# Nanobody mutations against Rhizobium YgiN

The binder covered a helix, the following loop and a neighbouring strand on the quinol monooxygenase YgiN from Rhizobium, a surface mixing charged and hydrophobic side chains.

Target: MATNNNETAALAPTTYFIKFKVKPGKNADFEKAIGEVMDGVREKETGNVYCDLLRFPEDHQTYAIVERFKDVEASAIHAEGEHIETFKAAILKNDLLDGPPEVQDLAFIRSK

Starting nanobody: EVQLVESGGGLVQAGGSLRLSCVASGITSDDNWMAWYRQPPGNERDWVATIKDDETNYADSVKGRFTVSRDNAKNTLYLQMNSLEPEDTATYYCWDWDSRIWGQGTLVTVSS

Numbering is sequential along each chain and follows no antibody scheme. All structures and outcomes here, whether gains, losses or ties, were computed rather than measured.

Initially, binder W33 and W97 lay against target K88 and P101, while binder Y37, W47 and W95 gathered around target P100. Salt bridges joined binder K52, D98 and R100 to target E85, K88 and D105, respectively. Each mutant was compared with the working design, the best so far.

## 1. W95->D and D98->N

This CDR3 double mutant came out far behind in the prediction. Binder W95 had packed on target P100, and binder D98 had paired with target K88. With ring and salt bridge both removed, the nanobody could not be placed reliably, and neither mutation could be blamed alone.

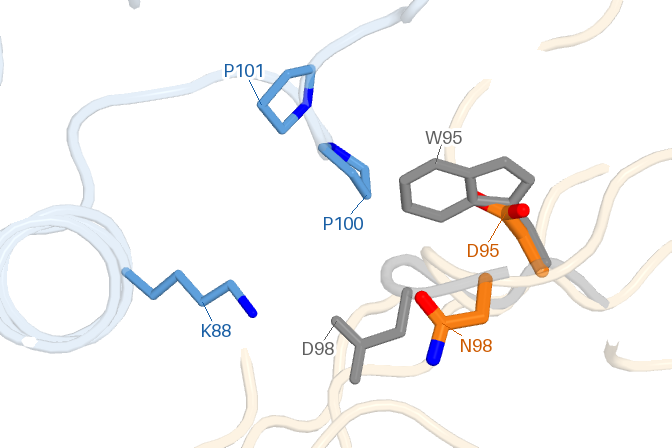
W95->D and D98->N laid onto the earlier pose near target K88, P100 and P101, with old side chains gray, new ones orange and target residues blue. The close-ups each come from a single predicted structure, whose polar contacts are dashed; some don't hold up in repeat predictions, and the text doesn't count them.

## 2. N57->K

N57->K in CDR2 fell behind. The asparagine had hydrogen-bonded to target D95. Although lysine might seem a natural partner for that acid, its binding position was uncertain; perhaps the longer chain fitted poorly.

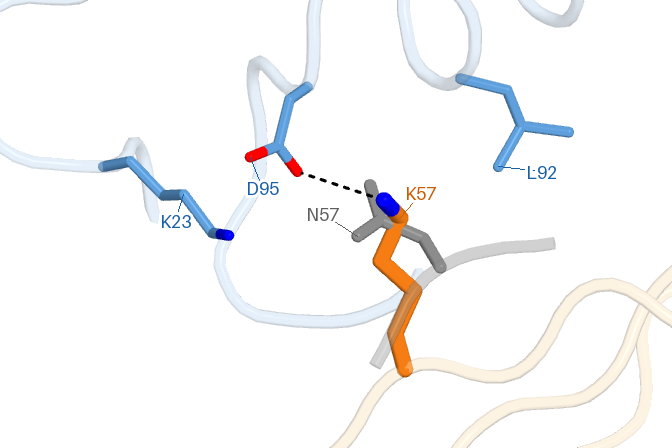
N57->K beside target K23, L92 and D95.

## 3. E55->Y

With E55->Y, the mutant came out ahead and became the working design. The CDR2 glutamate had only grazed target L92 and K93, whereas tyrosine packed against both. Its ring probably suited the leucine and the hydrocarbon stretch of the lysine.

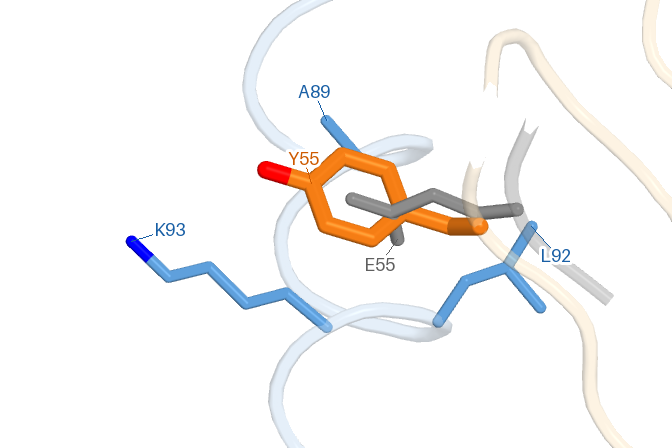
E55->Y beside target A89, L92 and K93.

## 4. W95->F

W95->F left the mutant far behind. Tryptophan had rested on target P100, but phenylalanine gave no dependable pose. Aromatic character alone seemed insufficient: the larger indole may have been needed to cover the proline or support CDR3.

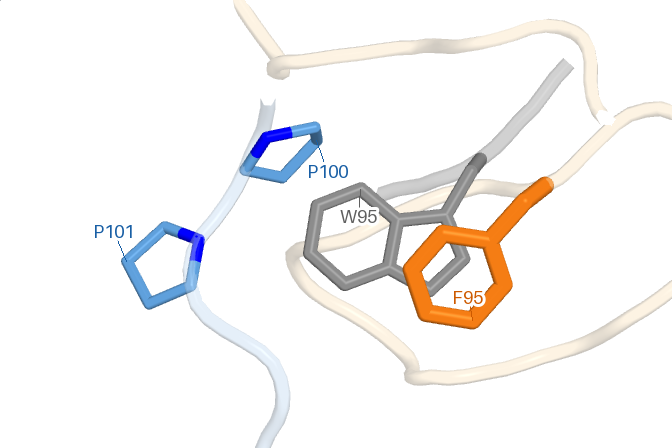
W95->F beside target P100 and P101.

## 5. Y55->H

The prediction put Y55->H about level, so tyrosine stayed. Histidine kept the packing on target K93 but lost that on L92, suggesting that a smaller ring could do much the same job.

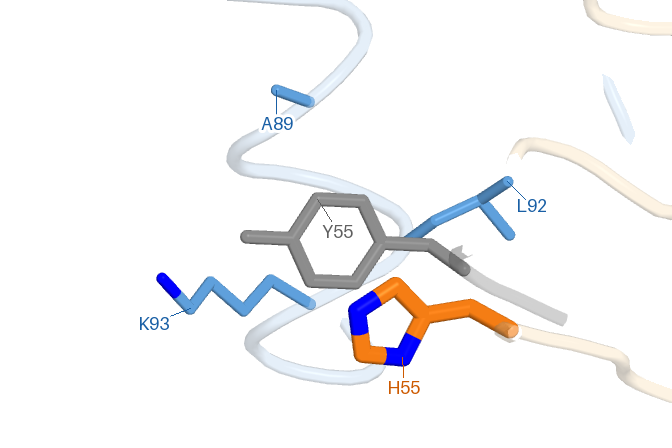
Y55->H beside target A89, L92 and K93.

## 6. N57->G

N57->G made little difference and was not kept. In the working design, the asparagine packed on target L92 and hydrogen-bonded to its backbone. Glycine made no lasting contact, while binder W97 picked up target V103. The asparagine appeared dispensable.

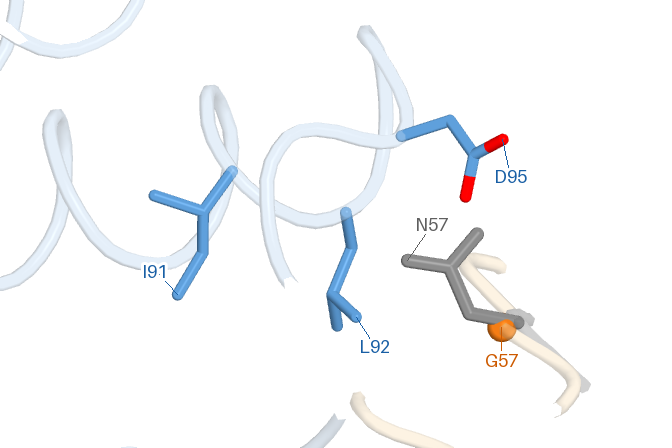
N57->G beside target I91, L92 and D95.

## 7. K52->Q and Y55->Q

Together, K52->Q and Y55->Q came out behind. Binder position 52 gave up its salt bridge to target E85 and its packing on K88, while position 55 lost target K93. Both glutamines settled against target L92, possibly covering the helix less well, though their separate effects were unknown.

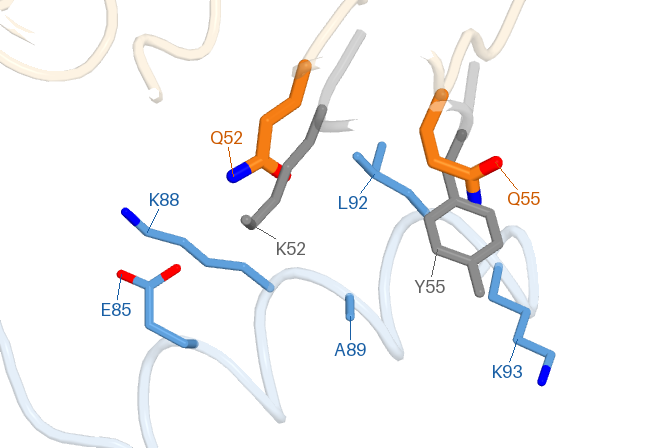
K52->Q and Y55->Q beside target E85, K88, A89, L92 and K93.

## 8. T56->S

T56->S moved ahead in the prediction and was carried forward. Neither side chain touched the target consistently. Elsewhere, binder W33 gained a hydrogen bond to the backbone of target K88 while leaving I91 and P101, and binder N57 packed on target D95. Removing a methyl group may have let CDR2 settle differently.

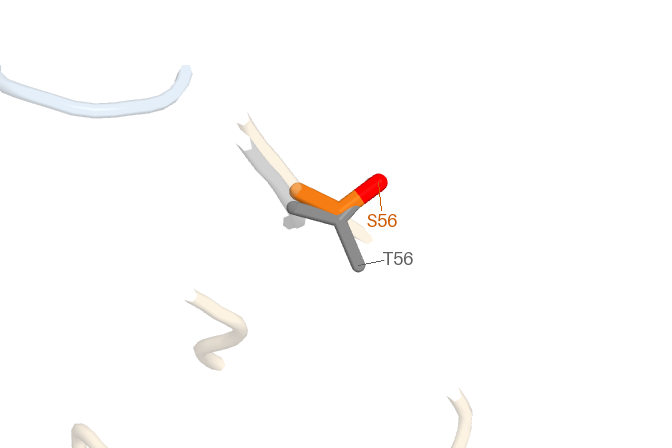
T56->S, with no target residue close enough to be drawn.

## 9. R100->N

The R100->N mutant trailed by a wide margin. The CDR3 arginine had packed on target V103, formed a salt bridge with D105 and hydrogen-bonded to the backbone of A2. Asparagine hardly reached D105, the pose shifted, and binder W33 and N57 lost hydrogen bonds to the target helix. Arginine's length and charge probably anchored this edge.

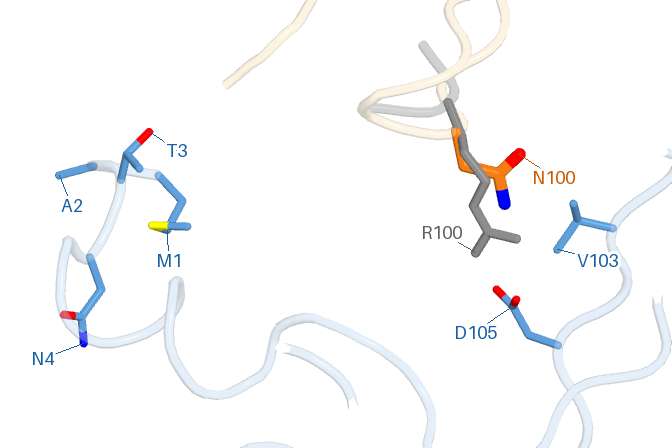
R100->N beside target V103, D105 and the N-terminal residues M1 to N4.

## 10. I51->Y

I51->Y came out behind. Isoleucine had brushed target L92, and tyrosine made no stable contact. Binder W33 regained target I91 but lost its hydrogen bond to K88, while binder K52 left target A89 and binder W97 left target I91. The added bulk may have displaced neighbouring residues.

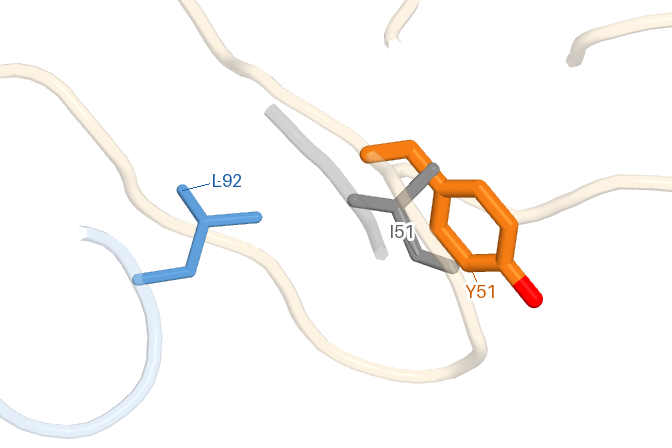
I51->Y near target L92.

## 11. K52->F

The prediction placed K52->F ahead, making it the working design. Phenylalanine kept lysine's packing on target K88 and A89 without the salt bridge to E85. Binder W33 gained target I91 and P101, and binder Y55 gained target A89, although binder Y37, N57 and W97 lost contacts. Nonpolar packing on the helix apparently outweighed the charge pair.

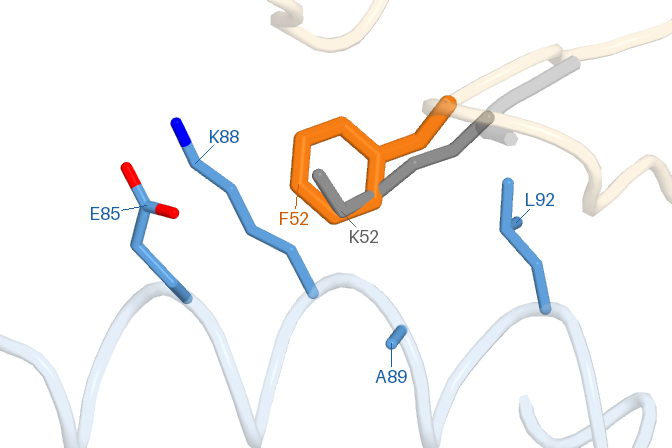
K52->F beside target E85, K88, A89 and L92.

## 12. F52->R

F52->R finished far behind. Arginine restored the salt bridge to target E85 and touched L92, but abandoned K88 and A89. Binder Y55 also lost target A89, and binder W33 and N57 lost hydrogen bonds to the target backbone. Again, covering the helix seemed to matter more than pairing with E85.

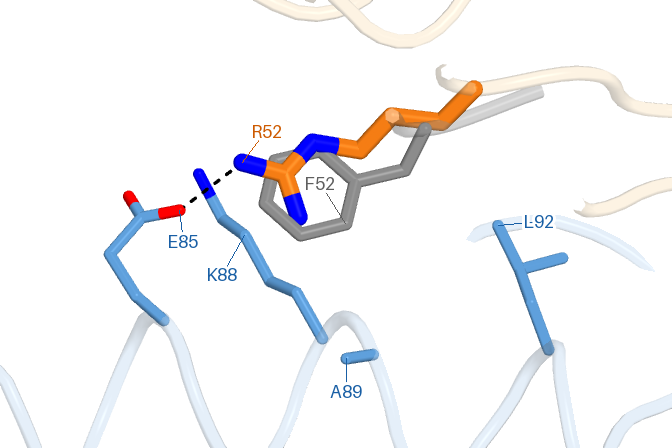
F52->R beside target E85, K88, A89 and L92.

## 13. T50->K and R100->G

Combining T50->K with R100->G put the mutant far behind. Threonine had packed on target L92, and arginine had held target V103 and D105; no trustworthy pose emerged without them. Losing the arginine had already proved costly, so the result said little about lysine at binder position 50.

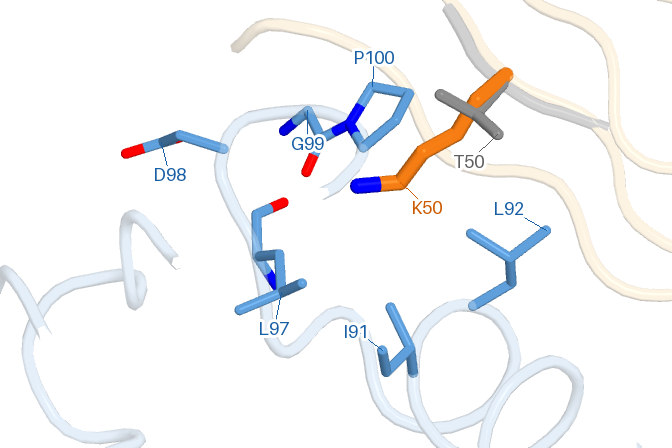
T50->K laid onto the earlier pose, near target I91, L92, L97 and P100.

## 14. W33->A and N57->A

The pair W33->A and N57->A came out ahead and was adopted. The CDR1 tryptophan had spanned target K88, I91, L92, P100 and P101, whereas alanine had no persistent contact. Binder A57 kept the packing on target L92 but lacked asparagine's hydrogen bonds to D95 and the L97 backbone.

Binder W97 gained target K88 and I91 while releasing V103, perhaps using the room freed by W33. Neither mutation was tested alone, so the credit belonged to the pair.

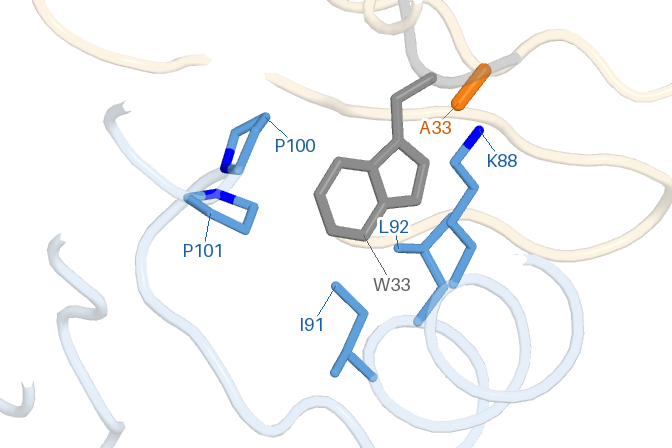
W33->A beside target K88, I91, L92, P100 and P101.

## 15. S56->G

S56->G dropped far behind in the prediction. Both residues merely skimmed target L92, which gained packing from binder F52 and lost it from binder A57. These small shifts did not explain the loss; glycine may have made CDR2 too flexible.

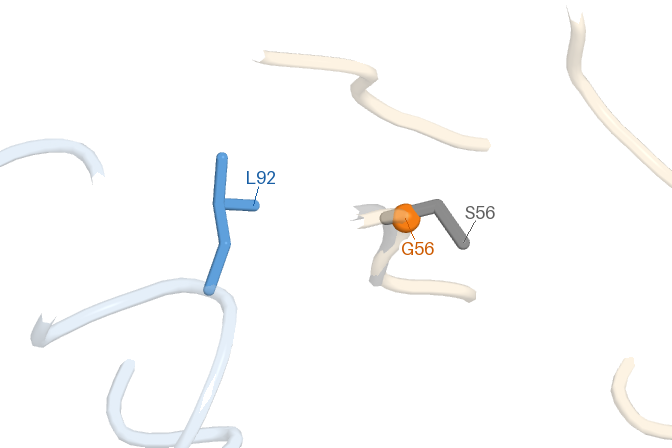
S56->G near target L92.

## 16. D31->Y

D31->Y in CDR1 ended roughly even and was not retained. The aspartate had sat near the similarly charged target E85, which tyrosine touched only lightly. Any repulsion relieved at this edge was probably minor.

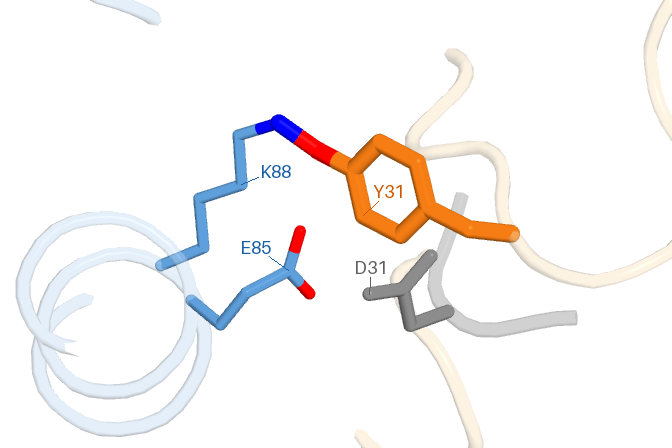
D31->Y near target E85 and K88.

## The resulting design

The best design was mutant 14, carrying W33->A, K52->F, E55->Y, T56->S and N57->A. It came out far ahead of the start, with a confidently predicted interface.

Final nanobody: EVQLVESGGGLVQAGGSLRLSCVASGITSDDNAMAWYRQPPGNERDWVATIFDDYSAYADSVKGRFTVSRDNAKNTLYLQMNSLEPEDTATYYCWDWDSRIWGQGTLVTVSS

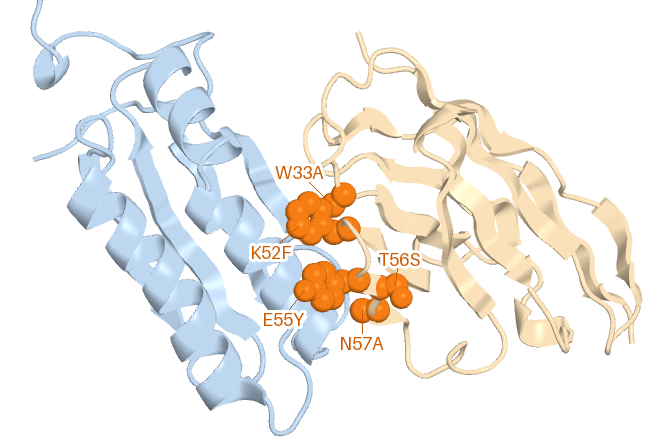
The final complex, with the target pale blue, the binder pale orange and the side chains that differ from the start as orange spheres.

## What this target wants from a binder

The predictions favored aromatic cover on the target helix: binder F52 on K88 and A89, and binder Y55 on A89, L92 and K93, with histidine a comparable option at 55. Around target P100 they favored tryptophan at binder position 95, accompanied by Y37, W47 and W97, though those neighbours were never varied.

At the target strand, they favored binder R100, long enough to pack on V103 and pair with D105. Salt bridges from binder D98, D60 and K63 to target K88, K23 and D95, respectively, were present but not tested individually.

Serine was preferred at binder position 56, and alanines at 33 and 57 did well together. The predictions argued against shrinking binder W95 or R100, and against tyrosine at 51, glycine at 56, lysine at 57, or trading the ring at 52 for a salt bridge to target E85.